The target was a peroxiredoxin from the Terrabacteria group: MTGKAVISLTTGLEDPERVTVAFLVAVGAAEEGRPTLMFLTKEAVRLVVPGTATGTACTGCPPLETLMKRYRAAGGTYLACPICVDAKGLDGTGFIDGAEVGGTVPMWRWIGDEGATTFSY

The starting binder was a nanobody: QVQLVESGGGLVQSGDSLRLSCTASGRTSRFYLMGWYRQAPGKRRELVADIFKYGGTRYADSVKGRFTISRDNTKDTVYLQMNSLKPEDTAVYYCNAIADVSDEEYWGKGTQVTVSS

A model of the two together, with the target as the first chain:
């Protein structure tokens, strides 16, 4: 029996350790077979721009790009907040596979009546 | 003020096709998500299909392979192609749209689809 997980991430690569921990939790959920969604706001929306994670590995950490590949391979998806995407001058045309521009309405509908275990970073 | 106007509903026989369309009118609007919900008598409103601005789609399991959602961002229009219709598809179909930036949600008034056996 696997319940859904939502990882809310507001931090981008200004704090690569926090981002790495968020992805370790997200990978853990997705690889256990949980439907898993990362809801990205503020600087975190940049993480779904191709190439942004390349070369990021804090001391003693797995490479972030490797974690992101594992996450997607396990079926993990992303919603990047539209307000934040717009404020950063981005659009969703070039986002990585599994990422869409979407706010809280599709997130809550994804959670549905079943609910989700949530983590915030 | 944004209004969603559905068209294309009607009475058809089992196995037939229908195409629904929904156009947003009013002030200039951008929608990151548009879609179709349906409600049969005595049942909850359920997602049929939705489509994100950049093309990601979701379908209810009961319609996968039979229904296709598409959108024309230049016309603020979403379409639902419904093939191989079954009596179980009988419902009022509602257009739904979620505005970019404001995150405001809009609903159409609904269009009846009736599939006779």
């Amino acid at each position: 029996m696997t319940g859904k997980a939502v990882i809310s991430l507001t931090t981008g690569l200004e704090d690569p350790e926090r981002v790495t921990v968020a992805f370790l939790v997200a990978v853990g959920a997705a690889e256990e077979g949980r439907p898993t969604l990362m809801f990205l706001t503020k600087e975190a929306v940049r993480l779904v721009v191709p190439g942004t994670a390349t070369g990021t590995a804090c001391t003693g950490c797995p490479p972030l790009e490797t974690l992101m590949k594992r996450y997607r391979a396990a079926g993990g998806t992303y919603l990047a907040c539209p307000i934040c995407v717009d404020a950063k001058g981005l659009d969703g045309t070039g986002f990585i596979d599994g990422a869409e521009v979407g706010g809280t309405v599709p997130m809550w509908r994804w959670i549905g009546d079943e609910g989700a275990t949530t983590f915030s970073y | 003020q944004v209004q969603l106007v559905e068209s294309g509903g009607g009475l058809v026989q089992s196995g037939d096709s229908l195409r629904l369309s929904c156009t947003a009118s009013g002030r200039t609007s951008r929608f990151y998500l548009m879609g179709w919900y349906r409600q049969a008598p005595g049942k909850r409103r359920e997602l049929v299909a939705d489509i994100f601005k950049y093309g990601g789609t979701r379908y209810a399991d009961s319609v996968k392979g039979r229904f296709t959602i598409s959108r024309d961002n230049t016309k603020d229009t979403v379409y639902l192609q419904m093939n191989s219709l079954k009596p179980e598809d009988t419902a009022v179909y509602y257009c739904n749209a979620i505005a970019d930036v404001s995150d405001e949600e809009y609903w159409g008034k609904g269009t009846q689809v009736t599939v006779s056996s």

Both chains are numbered sequentially, without an antibody numbering scheme. Nothing here was measured experimentally; the structures and binding effects are all computational predictions.

The site ran across the target's strand residues L79, E100 and V101, through a glycine loop, and onto a helix carrying T104, V105, P106 and R109. The binder's Y32, L33 and F52 gathered around target P106, while its Y54 reached the D91 to T93 loop. Binder Y37, N96 and E105 converged on target R109. The starting design was the first reference.

## Candidate 1: positions 30, 32 and 52

Changing R to Y at position 30, Y to R at position 32 and F to M at position 52 was predicted to weaken binding greatly. No reliable pose emerged. The binder's Y32 and F52 had both rested on target P106, so removing both rings may have been costly, though the three mutations could not be separated.

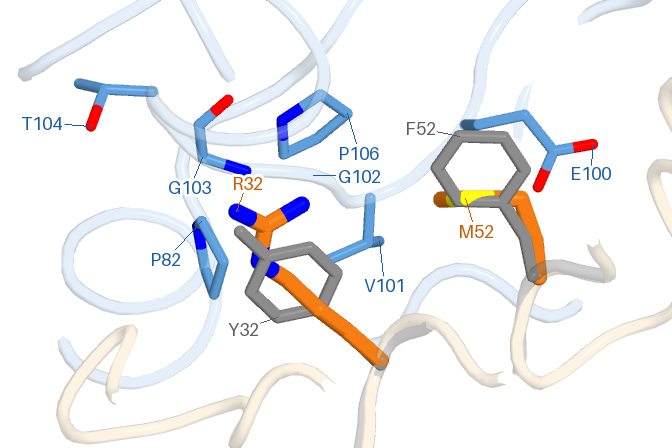
Y to R at 32 and F to M at 52, overlaid on the earlier pose near target P82, E100 and P106, with old side chains gray, new ones orange and target residues blue. The close-ups each come from a single predicted structure, whose polar contacts are dashed; a bond that most other predictions lack is treated as absent in the text.

## Candidate 2: positions 32, 54 and 100

With Y to V at position 32, Y to F at position 54 and D to S at position 100, the modelled binder gripped far more tightly, and it became the reference.

The pose shifted. Binder Y54 had lain against the target's D91 to T93 loop; F54 sat on L37, T77, L79, G98 and W110, a largely nonpolar patch suited to a ring without a hydroxyl. Binder V32 gave up the tyrosine's hydrogen bond to target G103 but still touched P106. Binder S100 hydrogen-bonded to target E100, which an aspartate would tend to repel. The salt bridge from binder R44 to target D113 was lost. No single mutation could take the credit.

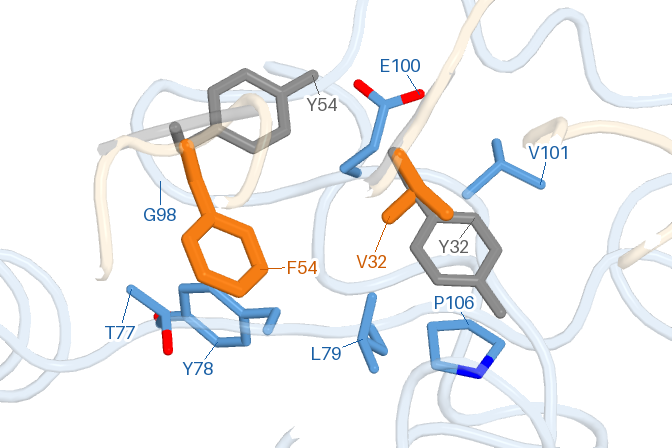
Y to F at 54 and Y to V at 32, with the old binder overlaid on the new pose, near target T77, L79, E100 and P106.

## Candidate 3: position 56

Against the reference, G to T at position 56 improved predicted binding and was carried forward. The CDR2 glycine had no stable contact, and threonine only grazed target T77 and W110. Around target E100, binder F54 gained contact while V32 and S100 lost theirs. Threonine may have stiffened the loop, but the contacts offered no clear explanation.

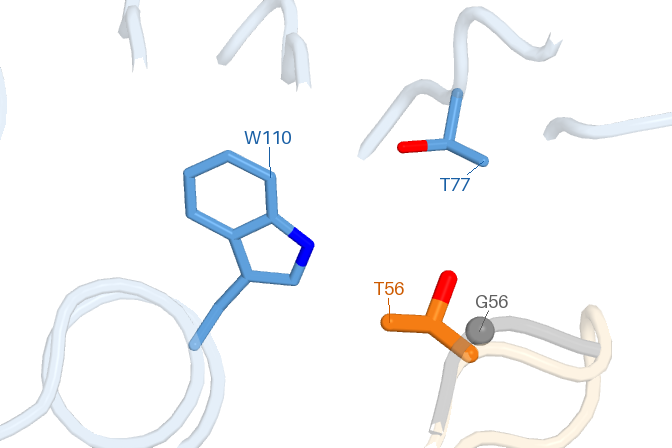
G to T at 56, beside target T77 and W110.

## Candidate 4: position 52

The variant with F to Y at position 52 looked neither better nor worse in predicted binding, so the reference stayed. The ring still lay on target P106 and W110, and tyrosine added hydrogen bonds to their backbone, while binder F54 lost touch with W110. A hydroxyl must shed water to make such bonds, which may have cancelled their benefit.

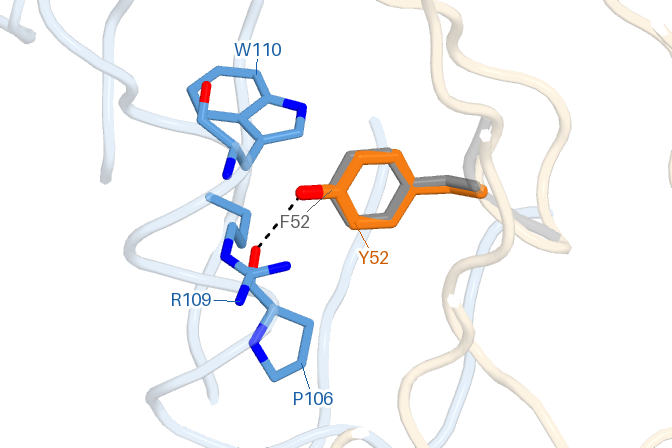
F to Y at 52, beside target P106, R109 and W110.

## Candidate 5: position 30

R to N at position 30 and the reference were predicted to bind about equally, and the mutation was not kept. This CDR1 arginine had only brushed target T93, and asparagine made no lasting contact, so there was apparently little to lose.

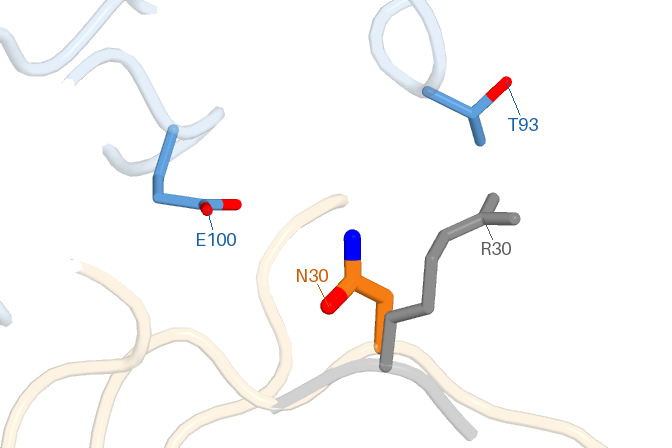
R to N at 30, near target T93 and E100.

## Candidate 6: positions 52 and 101

Combining F to Y at position 52 with V to E at position 101 was expected to gain affinity, and this became the reference. Binder Y52 repeated its backbone hydrogen bonds to target P106 and W110. Since that mutation alone had been neutral, the gain pointed to the CDR3 glutamate. Yet binder E101, like the valine, only skimmed target P82, so its contacts did not explain the result.

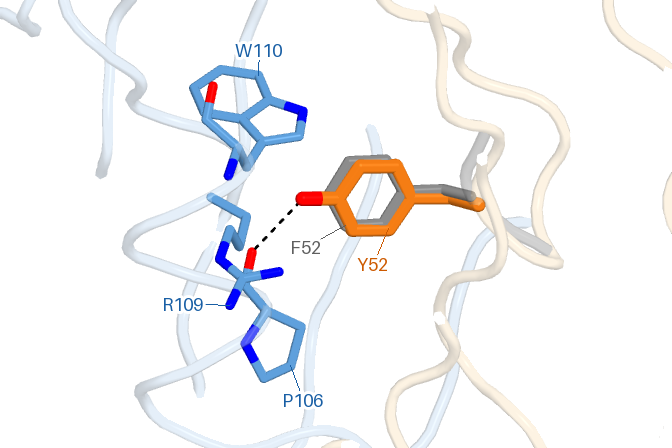
F to Y at 52, with target P106, R109 and W110.

## Candidate 7: position 52

Changing Y to K at position 52 sharply weakened predicted binding and was dropped. The complex had no dependable pose. Lysine removed the ring from target P106 and W110 and would have put a positive charge near R109, both plausible penalties.

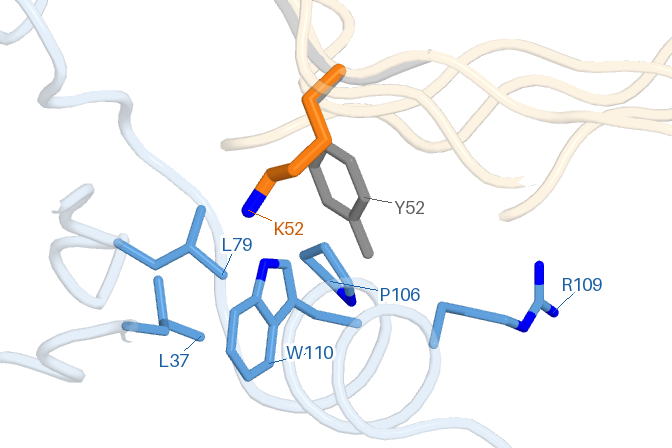
Y to K at 52, overlaid on the earlier pose near target L79, P106, R109 and W110.

## Candidate 8: positions 52 and 53

The form with Y to P at position 52 and K to S at position 53 was predicted to hold the target far less tightly, leaving the reference unchanged. Binder P52 lost target P106 and the backbone hydrogen bonds, and scarcely reached W110. Binder S53 still touched target E100, as lysine had. The missing ring was the likelier cause, though proline may also have distorted CDR2.

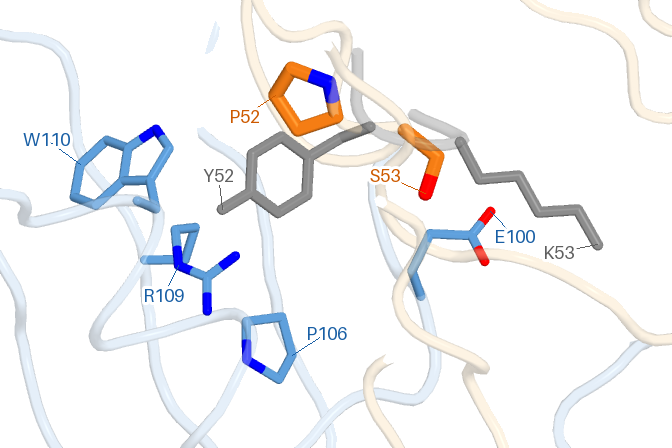
Y to P at 52 and K to S at 53, near target E100, P106 and W110.

## Candidate 9: positions 30 and 32

Beside the reference, R to Q at position 30 with V to A at position 32 came out far worse in predicted binding and was discarded. Binder Q30 let go of target T93, and A32 only grazed the P106 that valine had pressed against. The pose moved, taking binder Y52 off target P106 and W110. Given the earlier tolerance at position 30, I suspect alanine was too small to hold the arrangement.

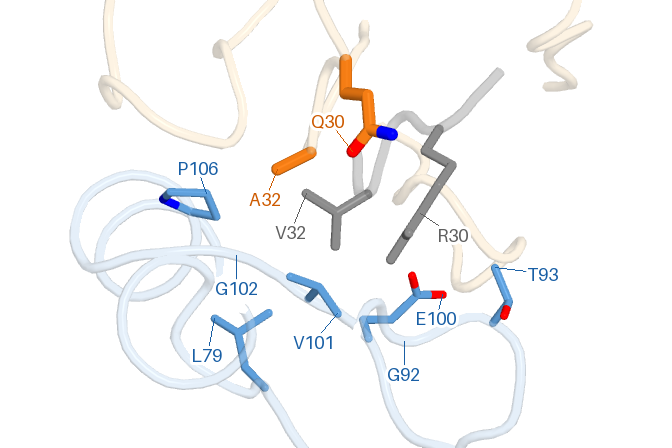
V to A at 32 and R to Q at 30, near target T93, V101, G102 and P106.

## Candidate 10: position 52

Reverting Y to F at position 52 gave what looked, computationally, like an equivalent binder, and the reference kept tyrosine. The backbone hydrogen bonds vanished, but the ring stayed on target P106 and W110, and binder F54 regained W110. This suggested that the ring mattered more than the hydroxyl, and that binder E101 accounted for candidate 6.

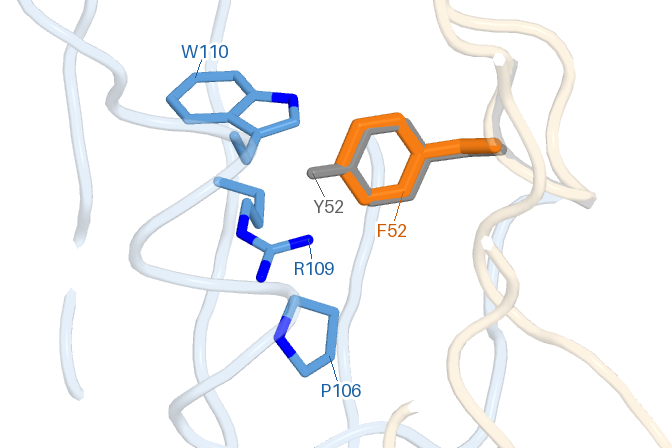
Y to F at 52, beside target P106, R109 and W110.

## Candidate 11: position 32

V to T at position 32 was predicted to bind about as well as the reference and was not adopted. Threonine, branched like valine, stayed against target P106 and added a hydrogen bond to the backbone of target V101, which binder S100 no longer packed against. Shape seemed to count more than polarity here.

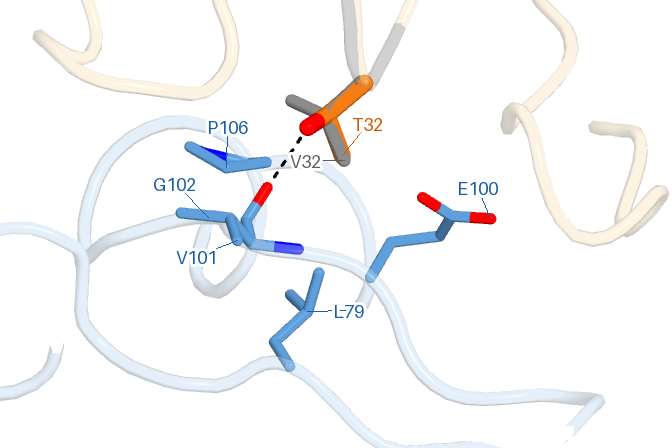
V to T at 32, near target V101, G102 and P106.

## Candidate 12: positions 52 and 54

Y to W at position 52 with F to Q at position 54 was expected to lose much affinity, so the reference stood. Binder W52 kept target P106 and W110 and reached L79, without tyrosine's hydrogen bonds. Binder Q54 lost target T77 and L79, a surface poorly suited to an amide. Either that loss or tryptophan's bulk could have been responsible.

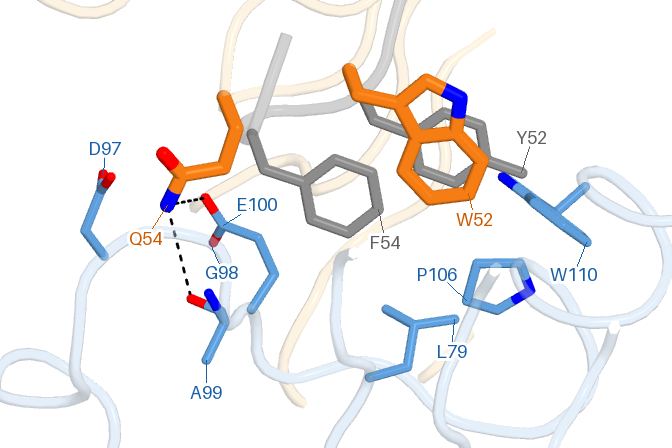
F to Q at 54 and Y to W at 52, near target L79, G98, E100, P106 and W110.

## Candidate 13: positions 54 and 101

Changing F to L at position 54 and E to K at position 101 weakened modelled binding considerably, and neither was kept. Although nonpolar, binder L54 also lost target T77 and L79, settling on G98 to E100. Binder K101 gained a hydrogen bond to the backbone of target D91, but reversed the charge at a position that had seemed to favor glutamate. Both may have contributed.

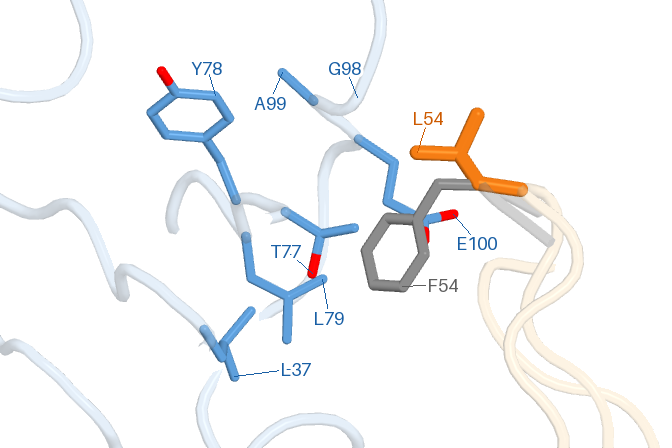
F to L at 54, near target T77, L79, G98, A99 and E100.

## Candidate 14: positions 52 and 96

The form with Y to L at position 52 and N to S at position 96 had a much looser predicted grip and was set aside. Binder L52 retained target W110 but not P106, and the shorter S96 lost asparagine's hydrogen bond to target R109. Binder D103 also lost its bonds to the backbone of target T104 and V105, so the disturbance extended along the helix.

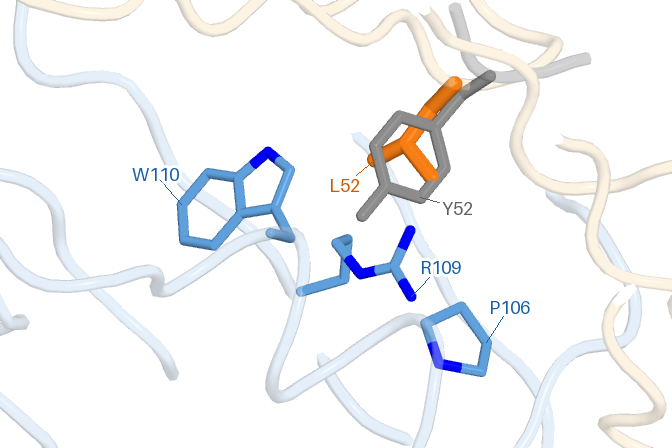
Y to L at 52, beside target P106, R109 and W110.

## Candidate 15: positions 30 and 103

Relative to the reference, R to K at position 30 with D to L at position 103 was far worse in computed binding and went no further. Neither new residue held a contact. Binder R30 had merely rested on target T93, but D103 had hydrogen-bonded to the backbone of target G103, T104 and V105. A carboxylate suits the exposed amide groups at the start of a helix, and leucine cannot cap them, making it the likelier cause.

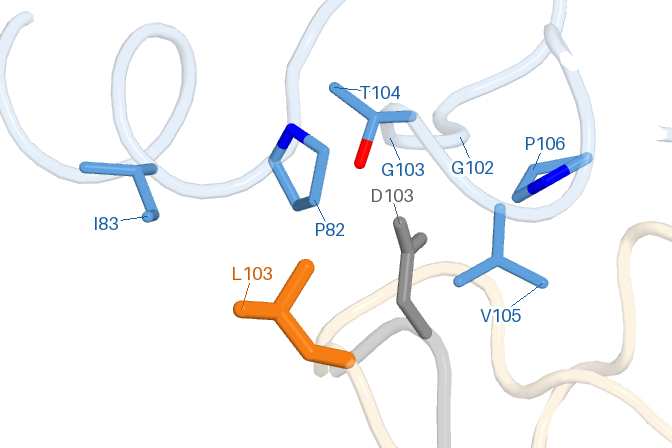
D to L at 103, beside target G103, T104, V105 and P106.

## Candidate 16: positions 54 and 103

The variant with F to Y at position 54 and D to E at position 103 looked like a far poorer binder in the prediction, and the reference remained. Binder Y54 hydrogen-bonded to the backbone of target A99 but left T77 and L79. Binder E103 kept the backbone bond to target G103 and lost those to T104 and V105, perhaps because it was too long. Each conservative mutation gave up contacts, so the blame could not be divided.

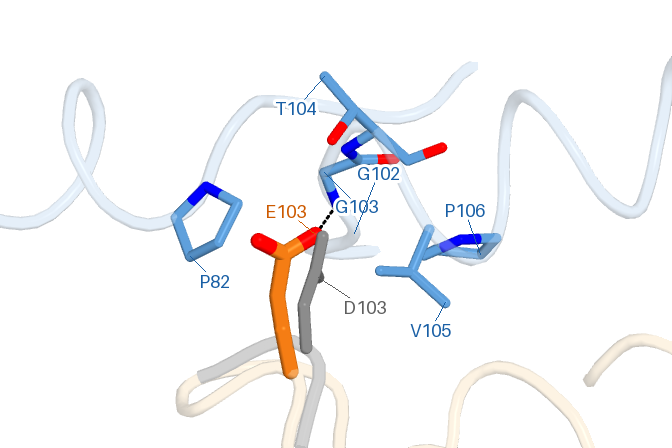
D to E at 103, near target P82, G103, T104 and V105.

## Candidate 17: positions 30 and 53

R to K at position 30 with K to R at position 53 matched the reference in predicted affinity and did not replace it. Binder K30 rested on target T93 as arginine had. Binder R53 added a salt bridge to target E100, possibly too exposed to water to matter. The tolerance of K30 further implicated L103 in candidate 15.

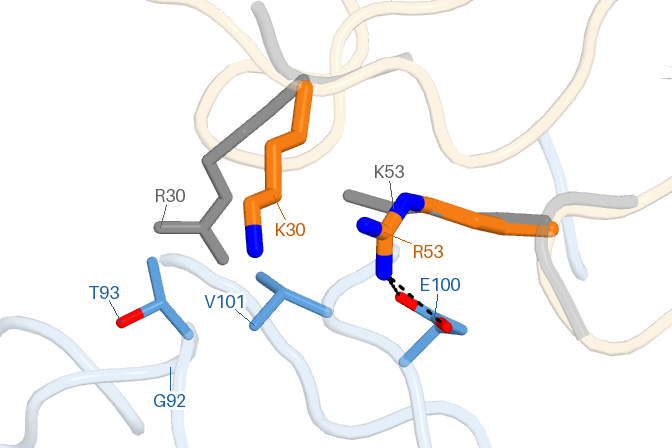
R to K at 30 and K to R at 53, near target T93 and E100.

## Candidate 18: positions 30, 100 and 105

R to L at position 30, S to I at position 100 and E to W at position 105 were together expected to cost much affinity, and none was retained. No credible pose was found. Binder S100 had hydrogen-bonded to the backbone of target V101, and E105 had formed a salt bridge with target R109. Their bulky hydrophobic replacements could do neither, though the individual effects remained unknown.

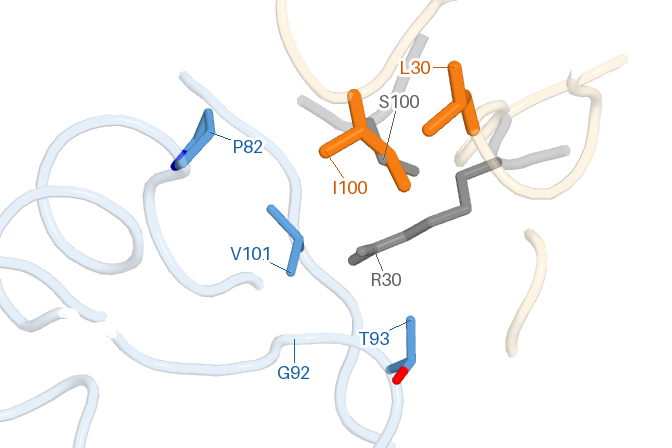
S to I at 100 and R to L at 30, near target P82, T93 and V101.

## Candidate 19: position 52

Changing Y to D at position 52 was predicted to weaken binding severely and was dropped. Aspartate kept no stable contact where tyrosine had covered target P106 and W110, and new salt bridges from binder R30 and K53 to target E100 did not compensate. With both charges disfavored here, loss of the ring was the simplest explanation.

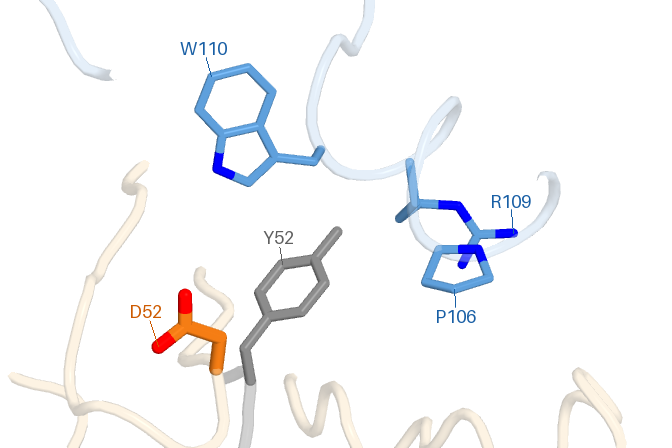
Y to D at 52, beside target P106, R109 and W110.

## The final design and the target's preferences

The best design was candidate 6: QVQLVESGGGLVQSGDSLRLSCTASGRTSRFVLMGWYRQAPGKRRELVADIYKFGTTRYADSVKGRFTISRDNTKDTVYLQMNSLKPEDTAVYYCNAIASESDEEYWGKGTQVTVSS

It carried Y to V at position 32, F to Y at 52, Y to F at 54, G to T at 56, D to S at 100 and V to E at 101. Its interface was modelled with confidence, and its predicted binding far exceeded that of the start.

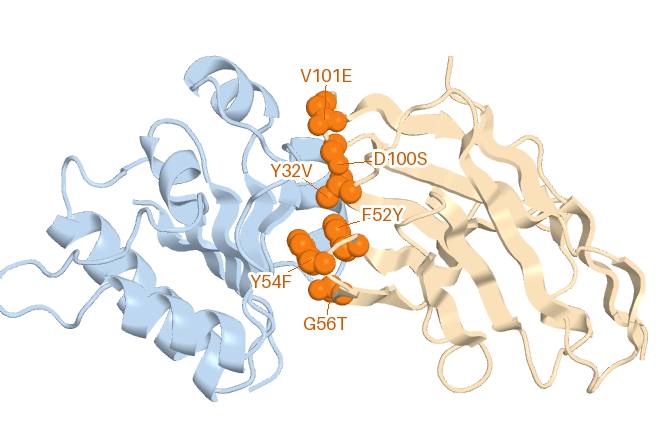
The final complex, with the target pale blue, the binder pale orange and the mutated side chains as orange spheres.

The predictions favored two aromatic anchors in CDR2: F or Y at binder position 52, over target P106 and W110, and F at 54, over target T77 and L79. They favored a small branched residue, V or T, at binder position 32, and aspartate at 103 to cap the target's helix. Binder Y37, N96 and E105 supplied polar partners for target R109, and S100 met the backbone of target V101, although none was tested alone. Binder T56 and E101 helped for reasons the contacts left unclear, while positions 30 and 53 tolerated some polar substitutions.

The clearest thing to avoid was a charge in place of the ring at binder position 52. Replacing F54 or D103, or shrinking V32, was also disfavored, though only in combination with other mutations. Extra hydrogen bonds or salt bridges did not in themselves improve predicted binding, and they never made up for displacing an anchor.